# Computed edits to a nanobody against crotonobetaine/carnitine-CoA ligase

An arginine on a target loop is the most distinctive residue of this site: in the starting nanobody, five binder residues meet it. The target is crotonobetaine/carnitine-CoA ligase from Enterobacteriaceae, possibly a single domain of it. All structures and binding effects below are calculated, not measured, and need experimental confirmation. Numbering runs sequentially along each chain as shown.

Target sequence: MAGCIPAIPDTATKKAFFIFVDRRCNMIKRGGENVSCVELENIIATHPKIQDIVVVGIKDSIRDEAIKAFVVLNEGETLSEEEFFRFCEQNMAKFKVPSYLEIRKDLPRNCSGKIIRKNLK

Starting nanobody, the first reference: QVKLEESGGGLVQAGGSLRLSCAASGSTSSISYLGWFRQAPGKEREFVADIRGDSDITYYADSVKGRFTIYRDNYKNTVYLQMNSLKPEDTAVYYCNALRVRGNINYWGQGTQVTVSS

Predicted complex (target, then binder):
Amino acid sequence: MAGCIPAIPDTATKKAFFIFVDRRCNMIKRGGENVSCVELENIIATHPKIQDIVVVGIKDSIRDEAIKAFVVLNEGETLSEEEFFRFCEQNMAKFKVPSYLEIRKDLPRNCSGKIIRKNLK
Amino acid sequence: QVKLEESGGGLVQAGGSLRLSCAASGSTSSISYLGWFRQAPGKEREFVADIRGDSDITYYADSVKGRFTIYRDNYKNTVYLQMNSLKPEDTAVYYCNALRVRGNINYWGQGTQVTVSS
């Protein structure tokens, strides 16, 4: 949260200030295979009802991590779990499909648009 | 509901071979991973090998690479573990495991004992 409203004099400087790399969830290790968070997010973002998407790994005692998707819908839309998981199964290999879905009003992002991961569970 | 039945365990001398079988029944279309774990006396259960359900992608633990081969019969929902060049340290109860990715639900067989004598 710190640094969200800096006094930045121009657009170029402001853009450079907000650029940062979130490296905590580049890859999810699931049963010995790495799954790219960005790959899954890019696929899921193609769904016409979805405004925003974050994919994270959560601890799994059997296969390292399980995959959880946090989704924000476009205003006025509804999306069932069945529709979401069917979409994923049709657009990615079965082992990459998220295990869990959480639909939210918003996602916790800083001023640069990067996810504040500690606020997701 | 998925049920898993293992077979093929037994006693074998070091350097020998065994083939384990696991037959999956019930709601098998939902299975995303099908494979094997093992647990030796005094140790935690460890991954051995699996097959990813909608592809022929296989993955092996480093300790068994080159010696074990996992494969399946798609029509029978049966997975096999061919274990060659067996060592005493391969002695364990071998468990078939199936994962339904949606909901992160694991199914386990009852286990089959593999004993490798020196």

That arginine is R63. In the starting model, binder D50 forms a salt bridge with it, N97 hydrogen-bonds to it, and Y33, F37 and L99 pack against it. Around it, the target offers acidic E33 and E82, basic R30 and K94, and aromatic F85, F95 and Y100. Binder R52 pairs with E33, R102 with E82, and N104 hydrogen-bonds to R30 and D60. Each candidate below is compared with the reference, the best design so far.

## R102E and G103P

This candidate makes two neighboring CDR3 edits, R102E and G103P. Together they are predicted to diminish binding greatly, so the starting design remains the reference. There, R102 forms a salt bridge with target E82 and packs on F85, while G103 shares a backbone hydrogen bond with S99. The model places neither new residue reliably. A likely factor is charge: E102 would bring an acid towards acidic E82.

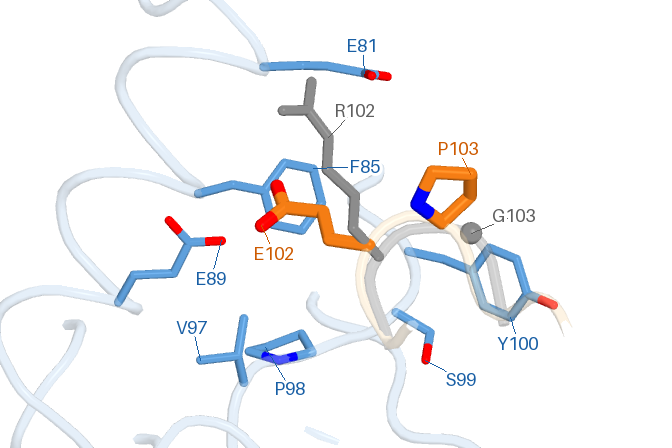
R102E and G103P laid onto the earlier design's pose, near target E81, F85 and S99, with the old side chain gray, the new one orange and the target's residues blue. Dashes in these pictures mark polar contacts in a single prediction; the text goes by what most predictions agree on, which may be fewer bonds.

## D54L and Y59N

Two CDR2 positions change here, through D54L and Y59N. Computed binding goes down sharply, and the reference stands. D54 hydrogen-bonds to the backbone of target K94 and packs on that lysine; L54 keeps no lasting contact. Y59 packs on G32, whereas N59 only grazes G31, G32 and E33, and the whole pose shifts. Leucine's side chain cannot hydrogen-bond, which probably contributes to the loss at K94.

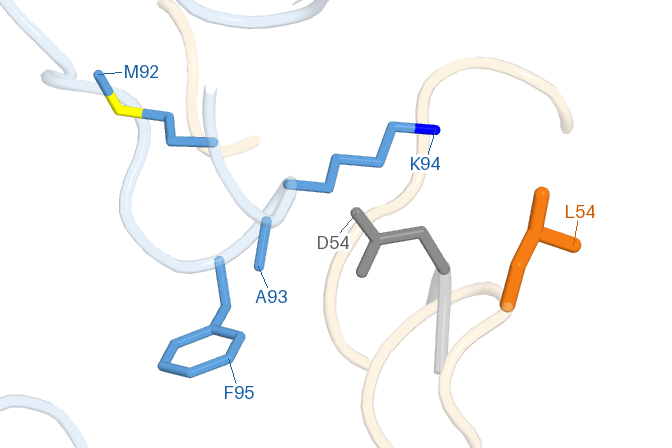
Close-up of D54L beside target A93, K94 and F95.

## D54R and L99E

This candidate pairs D54R in CDR2 with L99E in CDR3. The calculation disfavors it, by a plain margin rather than an extreme one, and the reference is kept. R54 loses the contacts D54 makes with target K94. E99 gains salt bridges with R30 and R63 and still packs on R63, but sits close to acidic D60. Like charge between R54 and K94 may explain part of the loss, although the two edits cannot be separated.

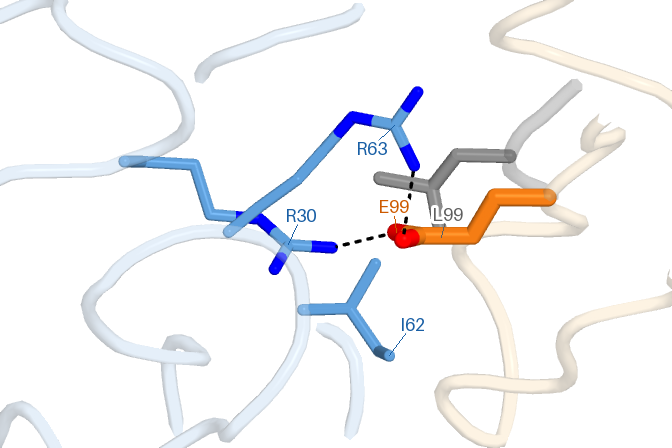
Close-up of L99E beside target R30, I62 and R63.

## R52K and V101S

The edits are R52K in CDR2 and V101S in CDR3. The pair is predicted to boost binding, and this candidate becomes the reference. K52 still packs on target E33 and F95 but gives up R52's salt bridge with E33 and hydrogen bond to the backbone of G31. S101 keeps V101's packing on V97 and backbone hydrogen bond to S99, and adds a side-chain hydrogen bond to the backbone of K94. Elsewhere, S32 gains a hydrogen bond to the backbone of K94, and Y33 gains packing on R30 and a hydrogen bond to its backbone. Serine's polarity plausibly helps at position 101.

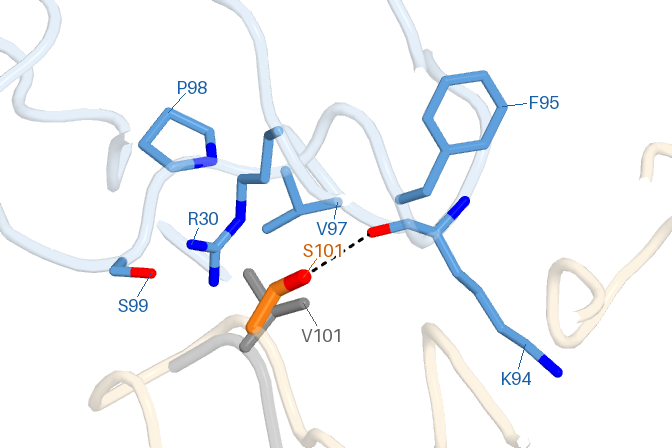
Close-up of V101S beside target K94, V97 and S99.

## L99D and S101I

Both edits, L99D and S101I, fall in CDR3. This candidate is predicted to be strongly deleterious, and the reference does not change. L99 makes only slight contact with target R30 and R63, while D99 forms salt bridges with both. I101 packs on E89, K94 and V97 but loses the hydrogen bonds S101 makes to K94 and S99. N106 gains a hydrogen bond to R63; S32 loses its contacts with K94, and D54 its packing on A93. The new salt bridges evidently do not compensate in the calculation, perhaps because isoleucine's side chain cannot replace serine's polar contact.

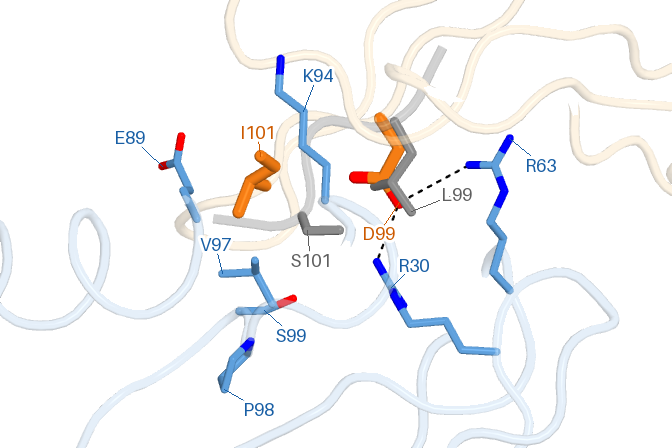
Close-up of S101I and L99D beside target R30, R63, K94 and S99.

## S29A and R102N

Here S29A in CDR1 is combined with R102N in CDR3. Binding is predicted to fall steeply, leaving the reference in place. S29 uses its backbone to hydrogen-bond to target K94; R102 forms a salt bridge with E82 and packs on F85. Neither replacement settles into a trustworthy modelled position. Asparagine is neutral, so it cannot supply R102's charge opposite E82, a probable part of the problem.

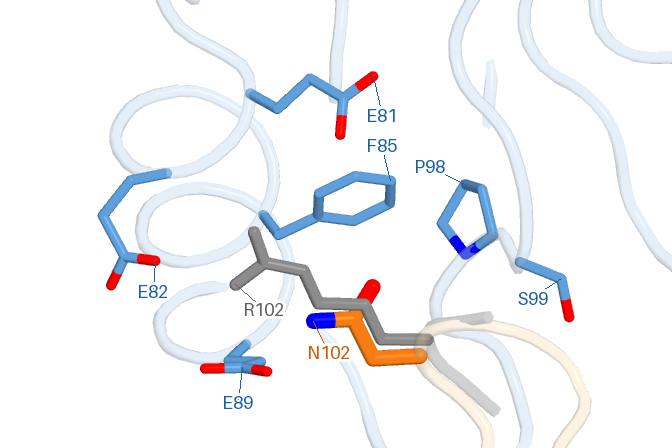
R102N laid onto the earlier design's pose, near target E82, F85 and E89.

## Y33F and L99N

This candidate carries Y33F in CDR1 and L99N in CDR3. It is favored by the calculation and becomes the reference. F33 keeps Y33's packing on target R30, G31, R63 and F95 while losing the hydrogen bond to the backbone of R30. At position 99, leucine's slight contact with R30 and R63 gives way to an asparagine hydrogen bond to R30. A polar side chain probably suits that arginine better than leucine does, though the separate effect of each edit is unknown.

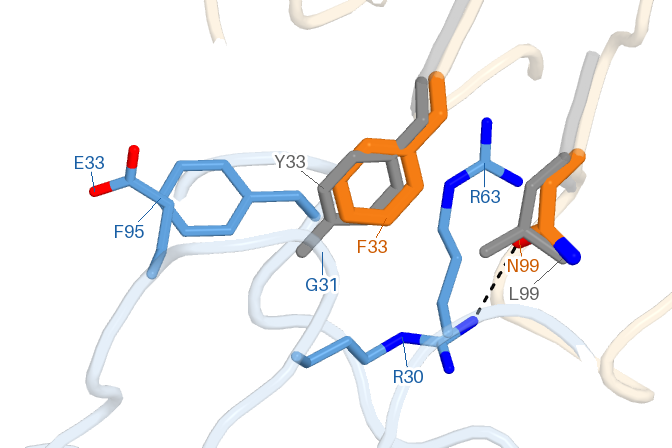
Close-up of Y33F and L99N beside target R30, G31, R63 and F95.

## F33W and S101G

The edits are F33W in CDR1 and S101G in CDR3. Computed binding drops by a large margin, so the reference is retained. W33 still packs on target R30, R63 and F95 but no longer on G31. G101 keeps the backbone hydrogen bond to S99 yet loses the side-chain hydrogen bond to the backbone of K94 and the packing on V97. S32 also stops packing on K94. Glycine has no side chain to make S101's contacts, a likely contributor; tryptophan's greater bulk may matter too.

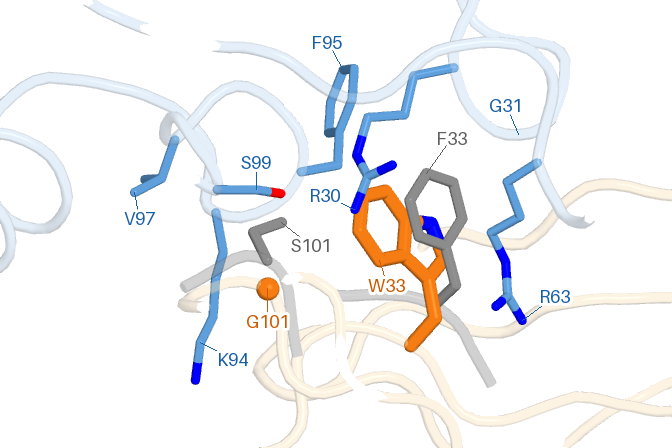
Close-up of F33W and S101G beside target R30, G31, K94 and V97.

## G53S and S101K

One edit lies in CDR2, G53S, and the other in CDR3, S101K. The combination is predicted to be severely deleterious, and the reference holds. G53 has only a marginal contact with target K94. S101 does more, hydrogen-bonding to K94 and S99 and packing on V97. The modelled positions of both new residues are unreliable. Bringing a second lysine close to K94 would place like charges together, which may be part of the cause.

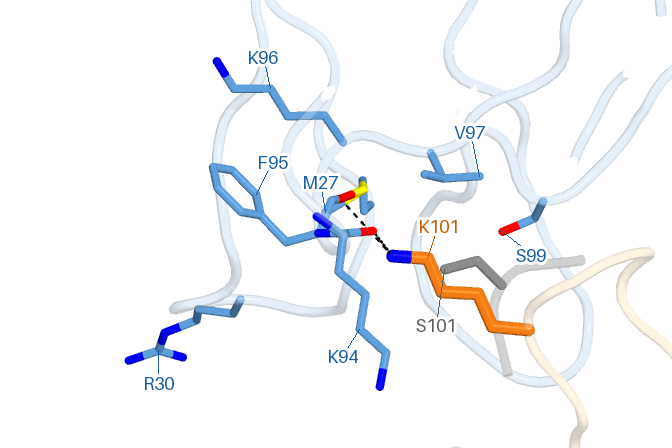
Close-up of S101K beside target R30, K94, V97 and S99.

## D54A, G103R and N104G

Three edits enter together: D54A in CDR2, with G103R and N104G in CDR3. The calculation strongly disfavors the set, and the reference is unchanged. D54 hydrogen-bonds to the backbone of target K94, G103 pairs through its backbone with S99, and N104 hydrogen-bonds to R30 and D60 while packing on Y100. No replacement is placed with confidence. Alanine and glycine cannot make the side-chain hydrogen bonds of D54 and N104, a probable factor, but the share due to each edit is unresolved.

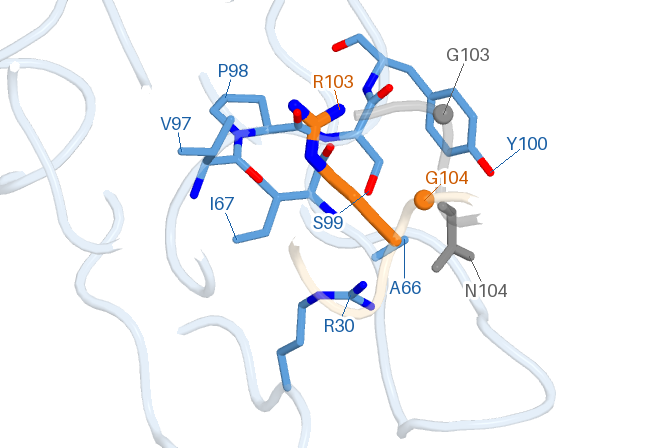
G103R and N104G laid onto the earlier design's pose, near target R30, S99 and Y100.

## S29L, D50M and N97V

This candidate changes one residue in each CDR, through S29L, D50M and N97V. It is predicted to diminish binding greatly, and the reference stays. D50 forms a salt bridge with target R63, N97 hydrogen-bonds to the same arginine, and S29 makes a backbone hydrogen bond to K94. The model gives no dependable position for the new residues. Methionine and valine replace two polar partners of R63 with nonpolar ones, which plausibly leaves its charge poorly matched.

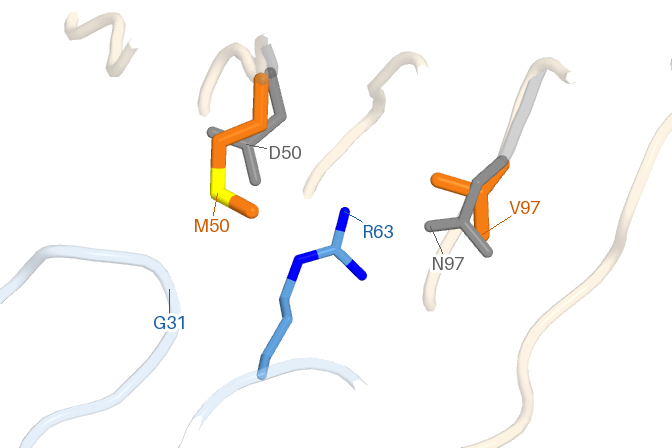
D50M and N97V laid onto the earlier design's pose, near target G31 and R63.

## K52F, I57K and G103Y

The edits are K52F and I57K in CDR2, plus G103Y in CDR3. As a set they are predicted to be beneficial, and this candidate becomes the reference. K52 packs on target E33 and F95 and has a salt bridge with E33; F52 keeps the packing, while K57 supplies a salt bridge with E33 where I57 had little contact. Y103 retains G103's backbone hydrogen bond with S99, adds one to E81, and packs on E81 and F85. R102 gains a salt bridge with E89, and N106 a hydrogen bond to R63. The gain may reflect an aromatic at 52 beside F95 with a positive charge still facing E33.

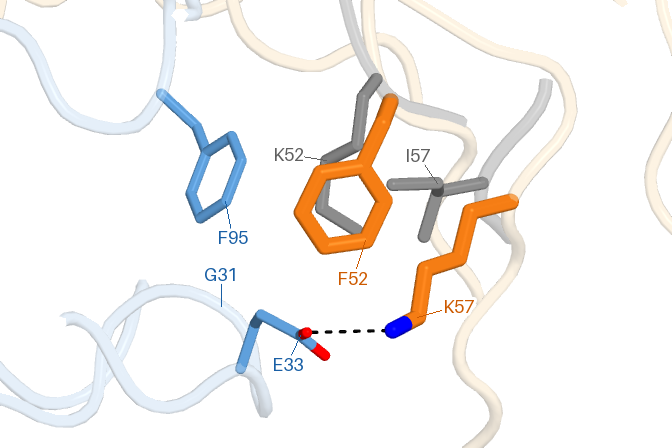
Close-up of K52F and I57K beside target G31, E33 and F95.

## I31F, F52L and N99S

This candidate combines I31F in CDR1, F52L in CDR2 and N99S in CDR3. The net effect is predicted to be neutral, so the reference is not replaced. F31 touches target K94 as lightly as I31 does. L52 keeps packing on F95 but not E33, while S99 hydrogen-bonds to R63 instead of R30. Y59 gains packing and a hydrogen bond at E33; against that, S32 loses its hydrogen bond to K94, F33 its packing on G31, and D54 its packing on A93. These gains and losses may roughly offset one another.

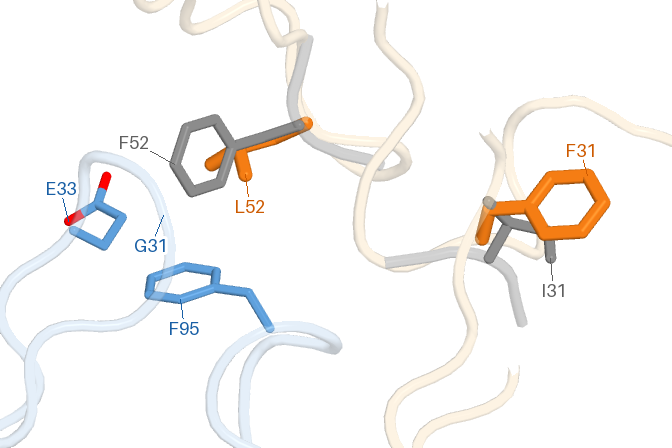
Close-up of F52L and I31F beside target G31, E33 and F95.

## D50K and N104R

Both edits, D50K in CDR2 and N104R in CDR3, introduce a positive charge. Computed binding goes down heavily, and the reference remains. D50 pairs with target R63, while N104 hydrogen-bonds to R30 and D60 and packs on Y100. Neither new side chain has a credible modelled placement. K50 would set a positive charge against R63, where D50 offers a negative one, and this repulsion is a probable contributor.

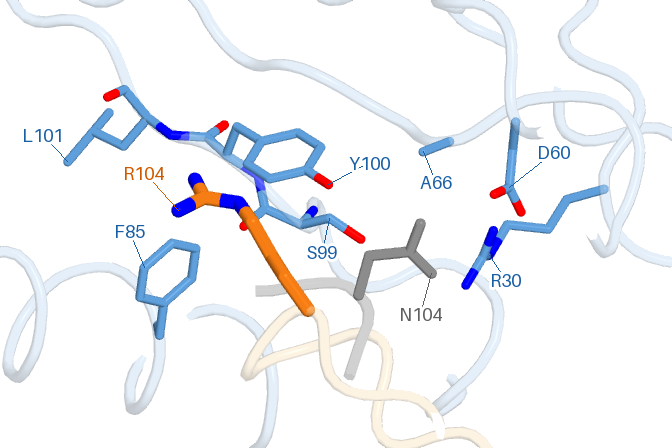
N104R laid onto the earlier design's pose, near target R30, D60 and Y100.

## S32F and N106S

The edits are S32F in CDR1 and N106S in CDR3. The pair is predicted to be strongly deleterious, so the reference is kept. S32 hydrogen-bonds to the backbone of target K94 and packs on K94 and F95; N106 packs on I62 and hydrogen-bonds to R63. Confidence in the pose is lost for both replacements. Phenylalanine cannot make S32's side-chain hydrogen bond, which may matter, but the role of N106S remains unclear because serine is also polar.

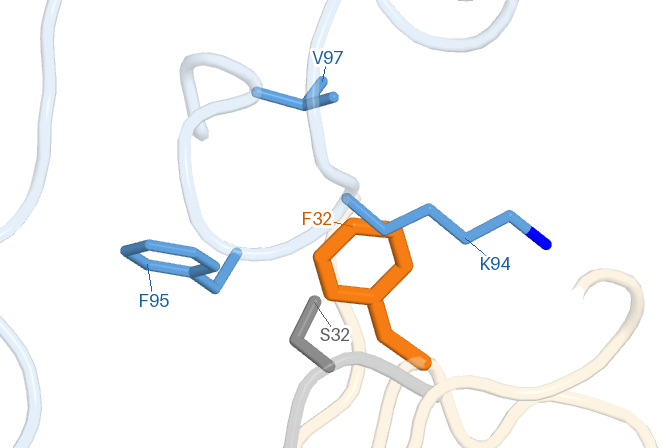
Close-up of S32F beside target K94, F95 and V97.

## D50S and N106P

This candidate joins D50S in CDR2 with N106P in CDR3. The calculation disfavors it by a wide margin, and the reference carries on. D50 holds a salt bridge with target R63, and N106 hydrogen-bonds to that residue while packing on I62. The new residues cannot be positioned with any certainty. Serine is polar but uncharged, so it cannot restore the salt bridge, one plausible reason for the drop.

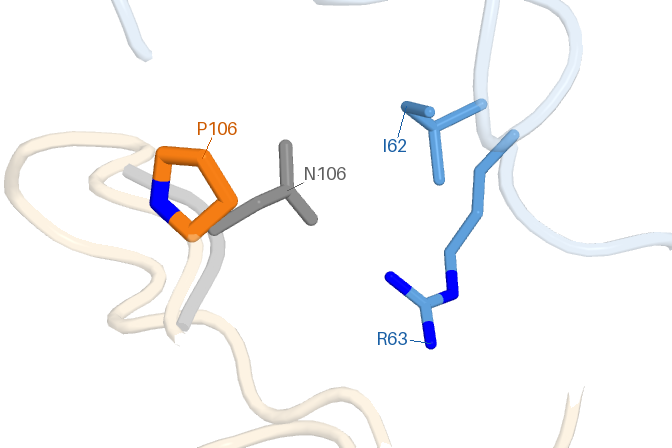
N106P laid onto the earlier design's pose, near target I62 and R63.

## K57F and Y103I

Here K57F in CDR2 accompanies Y103I in CDR3. Together they are predicted to weaken binding severely, and the reference is unaltered. K57 packs on target E33 and forms a salt bridge with it. Y103 hydrogen-bonds to E81, packs on E81 and F85, and shares a backbone hydrogen bond with S99. Neither substitute has a reliable modelled pose. Both edits remove a polar side chain facing an acid, a likely liability, though their effects are not separated.

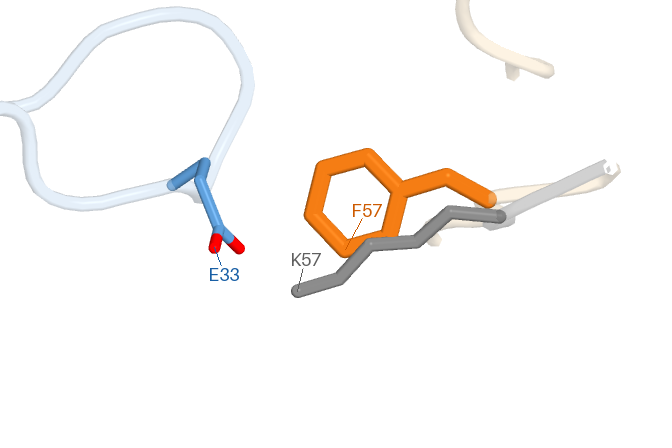
K57F laid onto the earlier design's pose, near target E33.

## S29Y, N97S and S101D

The edits are S29Y in CDR1, with N97S and S101D in CDR3. This candidate is predicted to bind far less well, and the reference is again retained. S29 makes a backbone hydrogen bond to target K94, N97 hydrogen-bonds to R63, and S101 hydrogen-bonds to K94 and S99 while packing on V97. The model resolves none of the replacements convincingly. The known contacts do not explain the size of the loss: serine and aspartate are both polar, and no edit is tested alone.

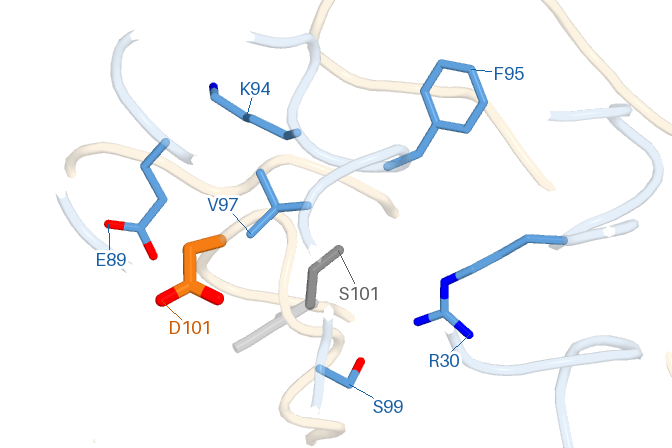
S101D laid onto the earlier design's pose, near target K94, V97 and S99.

## The final design

The best design overall is the candidate that introduced K52F, I57K and G103Y. Relative to the start it carries Y33F, R52F, I57K, L99N, V101S and G103Y, and it is predicted to bind far better.

Final nanobody: QVKLEESGGGLVQAGGSLRLSCAASGSTSSISFLGWFRQAPGKEREFVADIFGDSDKTYYADSVKGRFTIYRDNYKNTVYLQMNSLKPEDTAVYYCNANRSRYNINYWGQGTQVTVSS

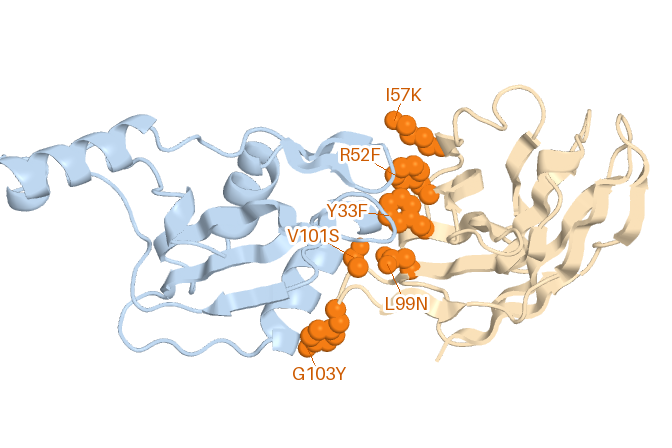
The whole final complex, with the target pale blue, the binder pale orange, and the side chains that differ from the start as orange spheres.

## What this target wants from a binder

The predictions favor a polar, charge-matched interface around an aromatic center. Every candidate combines at least two edits, so these position-by-position lessons are tentative.

At target R63, they favor an acid at binder position 50 and asparagine at 97 and 106. Candidates with methionine, lysine or serine at 50 all fare far worse. At R30, asparagine at 99 and 104 supplies hydrogen bonds. Serine at 99 appears in a neutral candidate, while acids there form salt bridges yet appear only in losing ones, so added charge is not a dependable gain.

Along K94, the favored pattern is small and polar: S29, S32 and S101, with D54 as the acid. Replacing D54 with leucine, arginine or alanine accompanies a loss each time. At 101, isoleucine, glycine, lysine and aspartate all appear in much weaker candidates, so polarity alone does not suffice.

The target's acids favor basic partners: K57 for E33, and R102 for E82 and E89. Y103 adds a hydrogen bond to E81 and packing on F85. Near F95, phenylalanine serves at 33 and 52; leucine at 52 appears tolerable, while tryptophan at 33 occurs only in a losing candidate.

What the predictions advise against is placing like charges together, such as an acid at 102 or a base at 50, and exchanging the polar contacts to R63 or K94 for nonpolar side chains. Whether these preferences hold in a real complex remains to be tested.